The target is RelE, the toxin of a bacterial toxin–antitoxin (addiction) module. The site considered here combines a face of β-strands with a short helical segment and a neighbouring loop, and the binder is a 124-residue nanobody. All structures and binding effects described are computational predictions rather than laboratory measurements.

Target sequence: MRVISKATLVEFWLRHPASRQALQTWFEDAHHAQWKTPQDIKLRYASASFVAANRVVFNIKGNEFRLVVAVAYRFEALYIKFVGTHAQYDAIDAATVENQP

Starting nanobody: DVQLVESGGGLVQPGGSLRLSCAASGFTFSTYVMGWFRQAPGKEREFIGAIDWTGIVTYYAVSEKGRFTISRDNSKNTLYLQMNSLRPEDTAVYYCAADKDIDASAKPEDWDYWGQGTLVTVSS

In silico complex, binder last:
């Protein structure tokens, strides 16, 4: 699927090097995936949480980082809405957060 | 008041090309998924394709087979449909539509706003 955008992940892992390997793995999985339903995502990422507005919350490197992605299944596109530490995640609303470039 | 106004319809010969425009007003265009539908005489409204709010990604109904291209210009609040290699079976009223849901539906009833349509006739 198309990830919009990888640059958001790159900028984050440059500030948080501990996240790099796990985010790169997630990106490669997502980029090569054809997720057609929430179940396809849940099958690959059993700890993923589904929230309103077609958003999925991924746990990255266990519980250290959170990734919020809006999924447009028909567009075959993934929109990065948030990436941060679990503390940063606690300060946002996953259903409404918008990516700040 | 939300308005979607299609233009650029007309008579074209088979194998010809036509570009439709849809001017949008009364809502934040850059936050909506946009789509094109058509309705041939005596038929139900048929999905053509959609473009996301960024203009980066599109998807099309399988029946279009790469003849049609959807684009948008968020600075002009305008949606476009480029139609190439037109056939008599493409004769229809063409509608633009807007939807807030990011995962656009092929079902007409799921779309929030509609234009009034522009007629395209493909005939020799």
């Amino acid at each position: 699927m198309r990830v919009i955008s990888k640059a958001t992940l790159v900028e984050f892992w440059l500030r948080h090097p501990a996240s790099r390997q796990a985010l790169q793995t997630w990106f490669e999985d997502a980029h090569h995936a054809q997720w057609k339903t929430p179940q396809d995502i849940k099958l690959r990422y059993a700890s993923a949480s589904f929230v309103a507005a077609n958003r999925v919350v991924f746990n990255i490197k266990g519980n250290e980082f959170r990734l919020v992605v809006a999924v447009a299944y028909r567009f075959e596109a993934l929109y990065i809405k948030f990436v941060g530490t679990h503390a940063q995640y606690d300060a946002i609303d996953a259903a409404t957060v918008e990516n700040q470039p | 008041d939300v308005q979607l106004v299609e233009s650029g319809g007309g008579l074209v010969q088979p194998g010809g090309s036509l570009r439709l425009s849809c001017a949008a007003s009364g809502f934040t265009f850059s936050t909506y998924v946009m789509g094109w539908f058509r309705q041939a005489p005596g038929k139900e409204r048929e999905f053509i394709g959609a473009i996301d709010w960024t203009g980066i990604v599109t998807y099309y109904a399988v029946s279009e087979k790469g003849r049609f291209t959807i684009s948008r210009d968020n600075s002009k609040n305008t949606l476009y449909l480029q139609m190439n290699s037109l056939r008599p079976e493409d004769t229809a009223v063409y509608y633009c539509a807007a939807d807030k849901d990011i995962d656009a539906s092929a079902k007409p009833e799921d779309w929030d706003y509609w234009g009034q349509g522009t007629l395209v006739t493909v005939s020799s």

Numbering is sequential along each chain and follows no antibody scheme. In the starting model, the target's helical Phe75 is surrounded by binder residues Val33 (CDR1), Ala50, Asp52, Val57 and Tyr59 (CDR2), and Ala104 (CDR3). CDR2 also reaches the target's strands at Arg2, Ala77 and Tyr79, while CDR3 lies against Asn54, Ala70 and Ala72 to Arg74. Each step applies one edit to the template, the best design so far, and is compared with it.

With isoleucine 102 to proline, the binder is predicted to end up binding worse. In CDR3, Ile102 rests against the target's Asn54 and Ala70, and the variant cannot be placed with confidence. Proline offers less hydrophobic reach and constrains the backbone, either of which could spoil the fit. The template is unchanged.

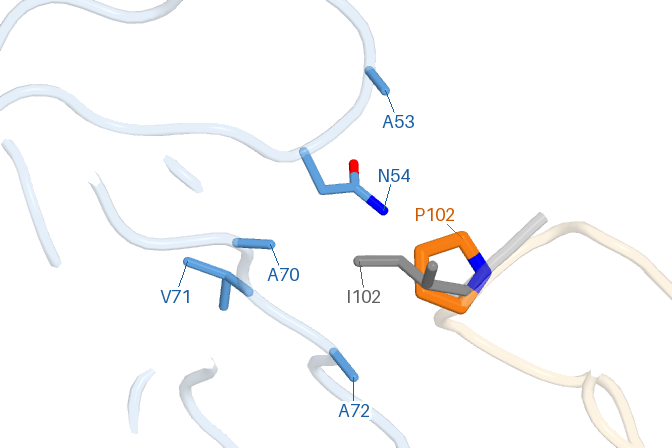
Isoleucine 102 (gray) to proline (orange), with target residues including Asn54, Ala70 and Ala72 in blue. Each close-up shows one of several predicted models, with close polar atoms joined by dashes; some don't hold up in repeat predictions, and the text doesn't count them.

The next step changes aspartate 52 to methionine; the modelled binder now binds the target far less readily, and the edit is dropped. Asp52 in CDR2 lies against the target's Phe75 and hydrogen-bonds to Tyr79. No reliable pose emerges for the variant, but a longer, nonpolar side chain probably cannot replace that bond.

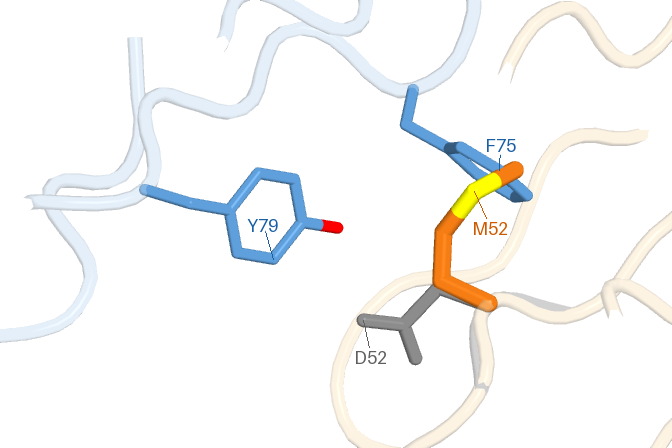
Aspartate 52 to methionine, laid onto the template's pose beside target Phe75 and Tyr79.

Aspartate 103 is changed to tyrosine, and the predicted outcome is a large decline in binding. In CDR3, Asp103 fits against target Ala72, Tyr73 and Arg74 and hydrogen-bonds to the backbone of Tyr73 and Arg74. A compact carboxylate suits exposed backbone amides as a bulky ring presumably does not, although the variant's contacts are uncertain. Aspartate stays.

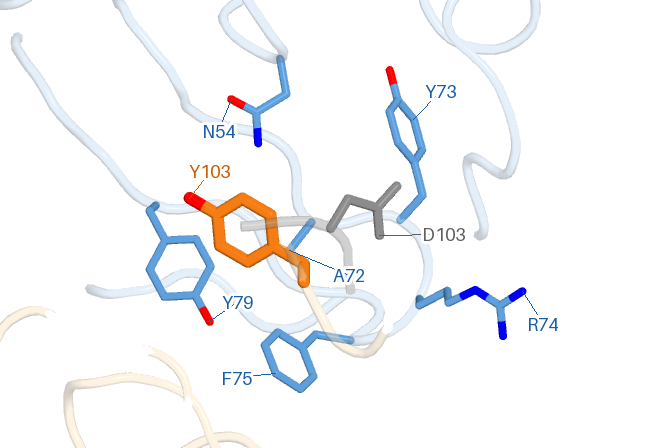
Aspartate 103 to tyrosine, with target Asn54, Ala72 to Phe75, and Tyr79.

In the serine 105 to tryptophan variant, the binder's computed hold on the target is far weaker. Ser105 in CDR3 only grazes the target's Arg74, and the variant has no dependable pose. Slight contact need not mean spare room, and the indole may crowd the target or its own loop. The edit is discarded.

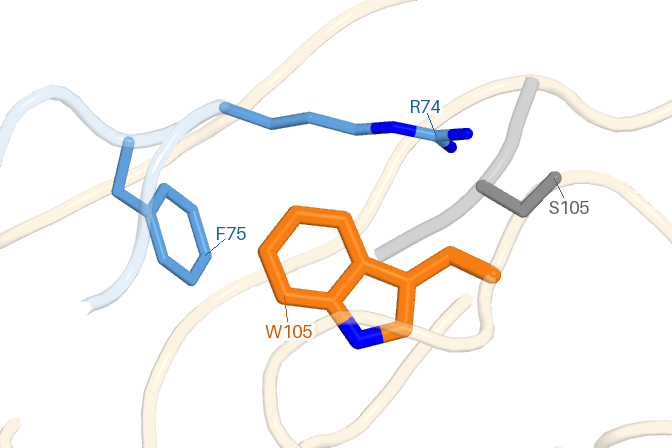
Serine 105 to tryptophan, beside target Arg74 and Phe75.

As for alanine 50 to phenylalanine, the binder is expected to bind far worse, so alanine remains. This CDR2 methyl group lines the hollow that receives the target's Phe75. The new arrangement is unresolved, but an added ring plausibly fills space that the target's own ring needs.

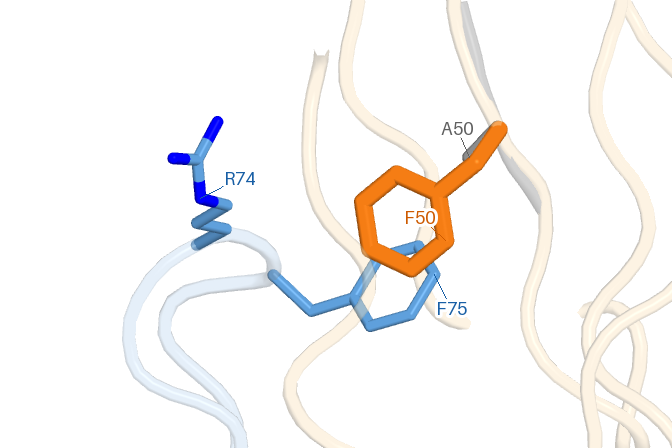
Alanine 50 to phenylalanine, laid onto the template's pose with target Arg74 and Phe75.

Editing isoleucine 51 to alanine leaves the modelled binder binding about as before. Either side chain at this CDR2 position merely brushes the target's Phe75, consistent with a minor role. Elsewhere, the binder's Asp103 gains a hydrogen bond to the Phe75 backbone and loses its packing against target Tyr73. The edit is not carried forward.

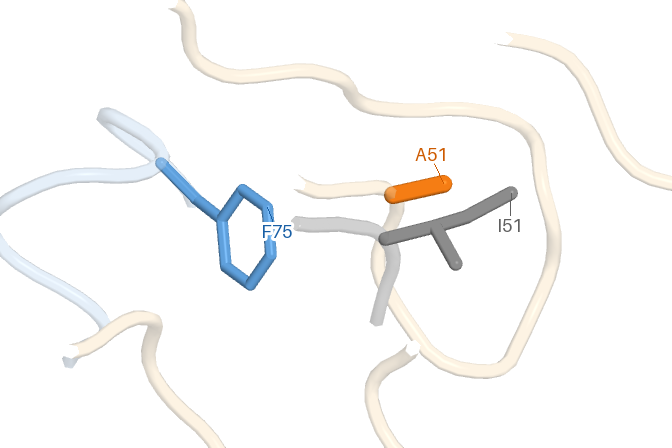
Isoleucine 51 to alanine, near target Phe75.

The following edit is aspartate 99 to serine, and the predicted outcome for binding is an improvement. Neither residue at this CDR3 position keeps steady contact with the target. However, the binder's Asp103 gains a salt bridge and a main-chain hydrogen bond to target Arg74, while its Ala104 loses a main-chain bond to Arg74 and contact with Phe75. The benefit appears indirect, perhaps because removing a charge lets the loop settle differently. This variant becomes the template.

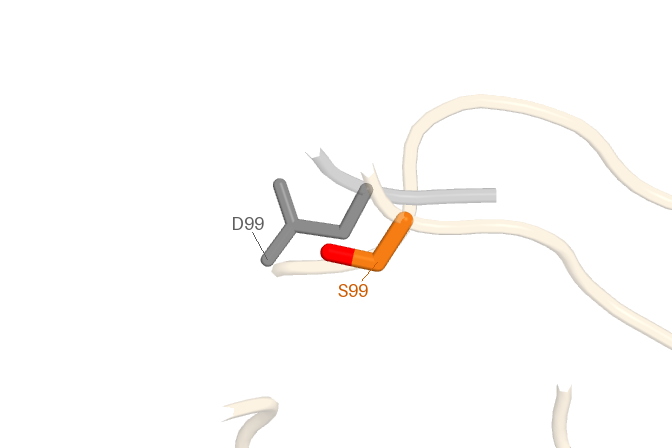
Aspartate 99 to serine, with no target residue close enough to be drawn.

In the serine 105 to tyrosine variant, the predicted hold is far weaker, and serine is retained. Ser105 still only skims the target's Arg74, and the variant cannot be positioned reliably. Keeping a hydroxyl does not seem to offset the bulk of a ring.

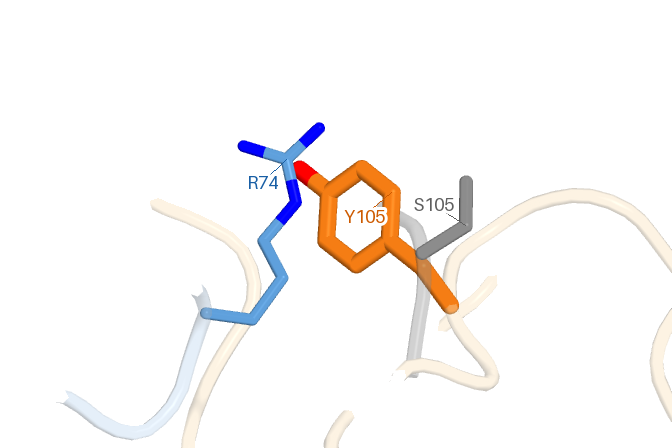
Serine 105 to tyrosine, beside target Arg74.

With serine 105 to aspartate, the binder ends up with far worse computed binding. A carboxylate might in principle turn the glancing contact with target Arg74 into a salt bridge, but no trustworthy pose supports this. Even modest added size, or the charge itself, may disturb the loop. The template stands.

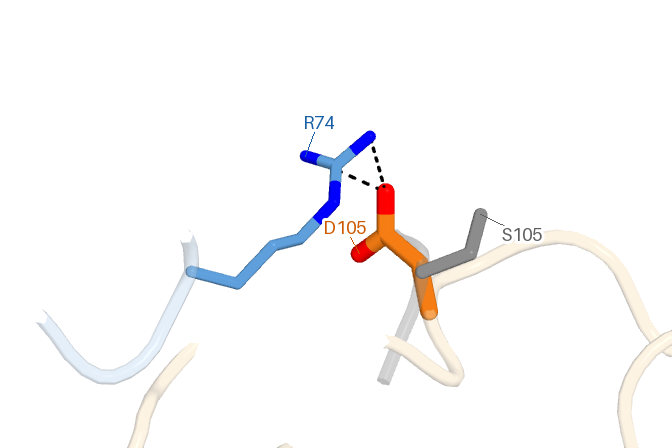
Serine 105 to aspartate, beside target Arg74.

Another step changes aspartate 103 to tryptophan; the binder is now expected to bind far less readily. In the template, Asp103 combines packing and hydrogen bonds at the target's helical segment with the salt bridge to Arg74. The variant's pose is uncertain, but a large neutral indole is unlikely to reproduce this network. The edit is set aside.

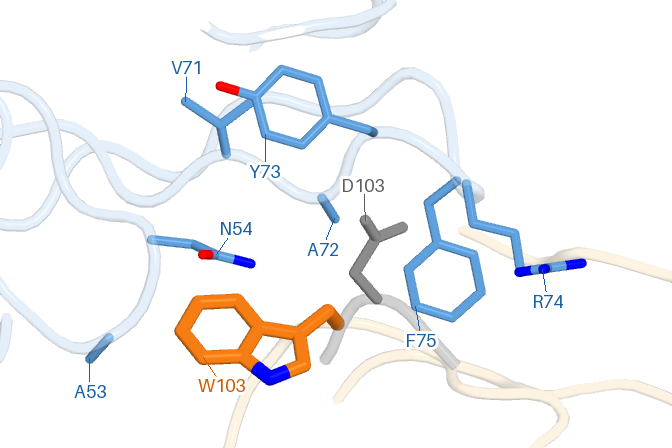
Aspartate 103 to tryptophan, with target residues including Asn54 and Val71 to Phe75.

Valine 57 is changed to phenylalanine, and the modelled outcome is a decline in binding. Val57 in CDR2 touches target Arg2, Phe75 and Ala77, and the ring extends these contacts to Ile4 and Tyr79. The binder's Asp101 also gains a hydrogen bond to target Asn54, but its Ile56 loses contact with Ile4. The extra bulk may displace neighbours more than it improves the fit, and it is not adopted.

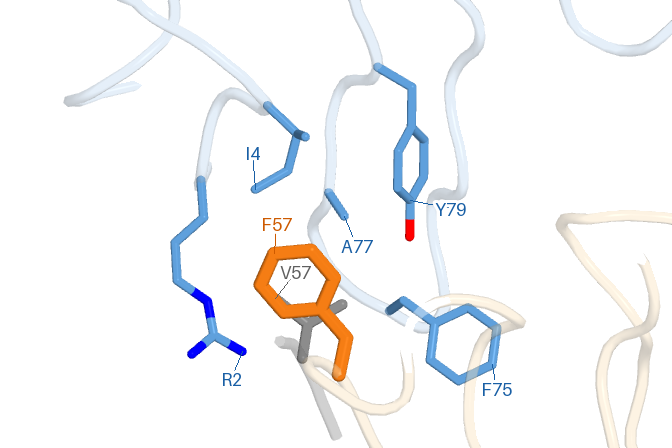
Valine 57 to phenylalanine, among target Arg2, Ile4, Phe75, Ala77 and Tyr79.

In the valine 57 to alanine variant, the predicted hold is stronger. Alanine keeps the contact with target Phe75 and gives up Arg2 and Ala77. Together with the phenylalanine result, this suggests that a small side chain lets CDR2 seat more comfortably, despite touching less. Ala57 joins Ser99 in the template.

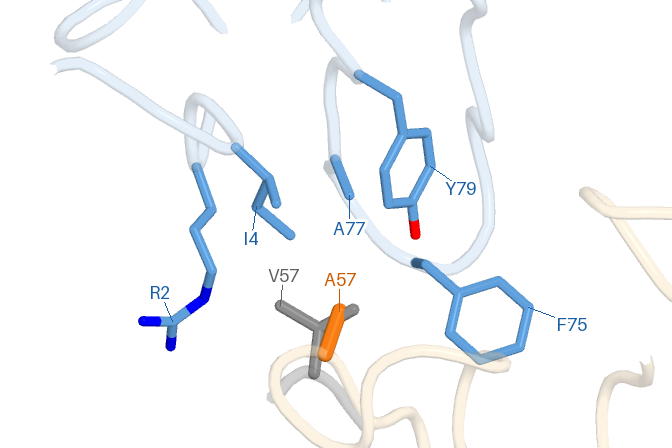
Valine 57 to alanine, among target Arg2, Ile4, Phe75, Ala77 and Tyr79.

As for isoleucine 102 to leucine, the binder is computed to bind worse, and isoleucine stays. Ile102 in this template rests on the target's Ala70, whereas leucine meets Ala72 instead. Because the residues are isomers, shape is the likely cause, with β-branched isoleucine better matched to this strand.

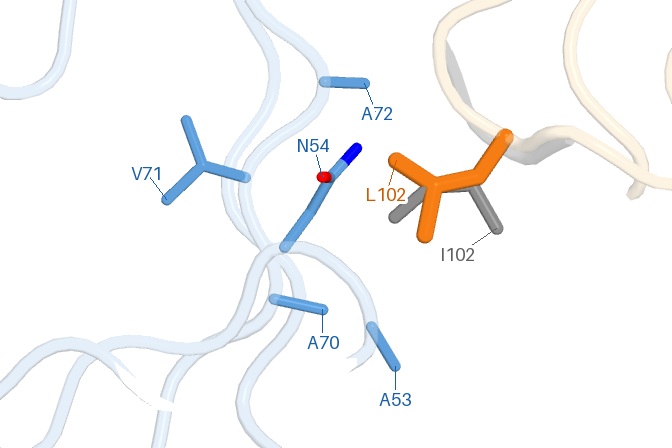
Isoleucine 102 to leucine, with target residues including Asn54, Ala70 and Ala72.

After aspartate 52 is changed to phenylalanine, the modelled binder binds far less readily. Asp52 here nestles against target Phe75 and Tyr79 and hydrogen-bonds to the latter, while the variant yields no convincing pose. As with methionine, added bulk and loss of the polar partner for Tyr79 probably outweigh any hydrophobic gain. The edit is rejected.

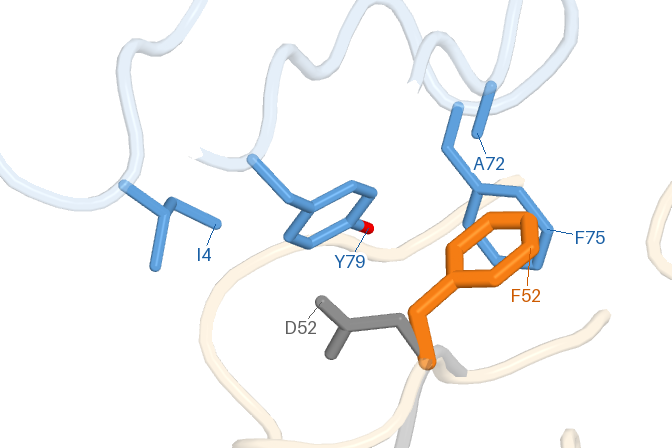
Aspartate 52 to phenylalanine, laid onto the template's pose with target Ile4, Ala72, Phe75 and Tyr79.

The next edit is serine 105 to glutamine, and the predicted outcome is a large decline in binding. Glutamine forms a hydrogen bond to target Arg74, which serine scarcely reaches, but the binder's Asp103 loses its salt bridge and main-chain bond to that arginine. This looks like a poor exchange, and fits the inference that side chains larger than serine disrupt this region. Serine is kept.

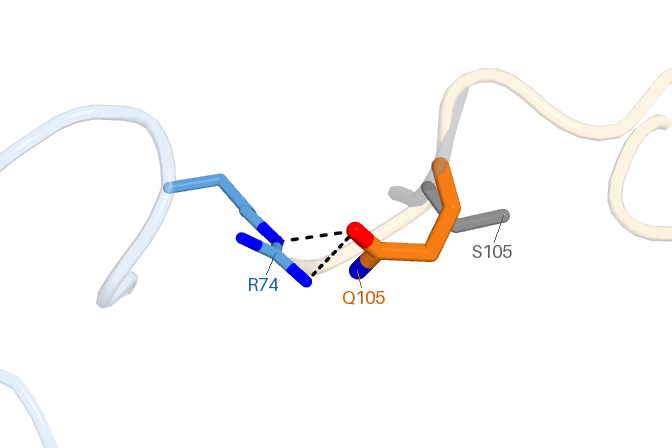
Serine 105 to glutamine, beside target Arg74.

In the tryptophan 53 to phenylalanine variant, the computed hold is stronger. Both rings at this CDR2 position lie against the target's Tyr79, and with phenylalanine the binder's Ile102 reaches Tyr79 too. The smaller ring may preserve aromatic packing while letting CDR3 close in. Phe53 enters the template.

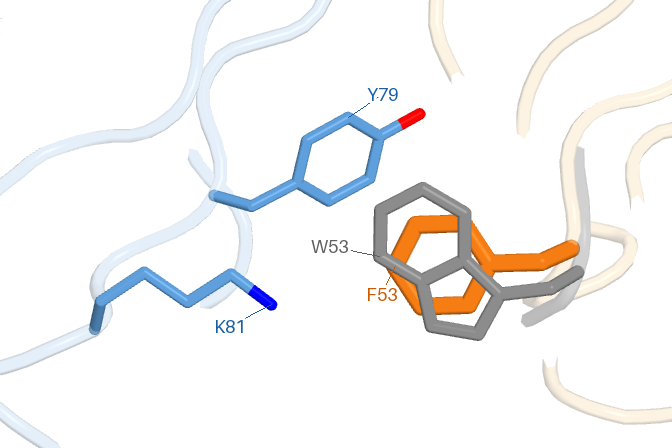
Tryptophan 53 to phenylalanine, beside target Tyr79 and Lys81.

With aspartate 103 to valine, the binder is predicted to end up binding far worse. Valine makes no lasting contact where aspartate engages target Ala72 to Arg74, and the binder's Ile102 also loses target Ala70. Since a compact hydrophobic residue fares badly, as the aromatics do, the carboxylate itself appears to matter. The edit is dropped.

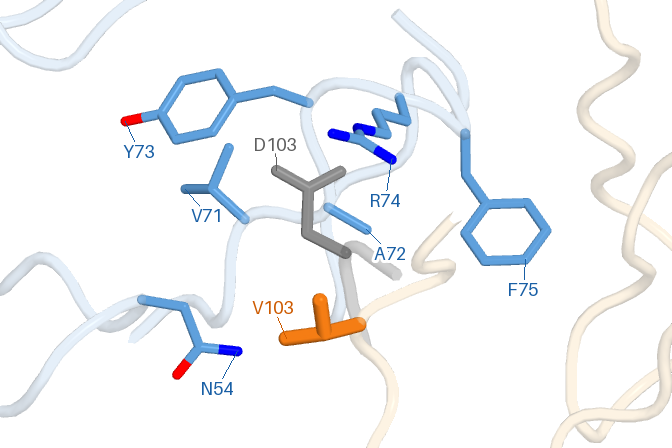
Aspartate 103 to valine, with target Asn54 and Val71 to Phe75.

The best design overall combines tryptophan 53 to phenylalanine, valine 57 to alanine and aspartate 99 to serine. It is predicted to bind far better than the starting nanobody, and its interface is modelled with confidence.

Final nanobody: DVQLVESGGGLVQPGGSLRLSCAASGFTFSTYVMGWFRQAPGKEREFIGAIDFTGIATYYAVSEKGRFTISRDNSKNTLYLQMNSLRPEDTAVYYCAASKDIDASAKPEDWDYWGQGTLVTVSS

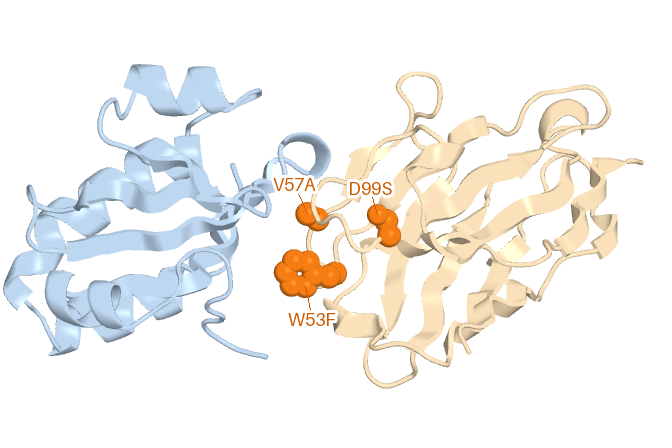
The whole final complex, with the target pale blue, the binder pale orange, and the edited side chains Phe53, Ala57 and Ser99 as orange spheres.

The predictions favor a binder that encloses the target's Phe75 and supplies polar partners on either side. The binder's Val33, Ala50, Asp52, Ala57 and Tyr59 surround that ring, with small side chains preferred at 50 and 57. Target Tyr79 is best served by a hydrogen bond from Asp52 and packing from Phe53, Thr54 and Ile102. Ile102 also covers target Ala70, and Ile56 covers Arg2 and Ile4. At the target's Tyr73 and Arg74, the favored partner is Asp103, whose salt bridge with Arg74 appears when binder position 99 is serine.

The predictions disfavor hydrophobic or aromatic replacements for the binder's Asp52 and Asp103, bulky rings at 50 and 57, proline or leucine at 102, and side chains larger than serine at 105. At this site, an added contact is not expected to help if it displaces an established one.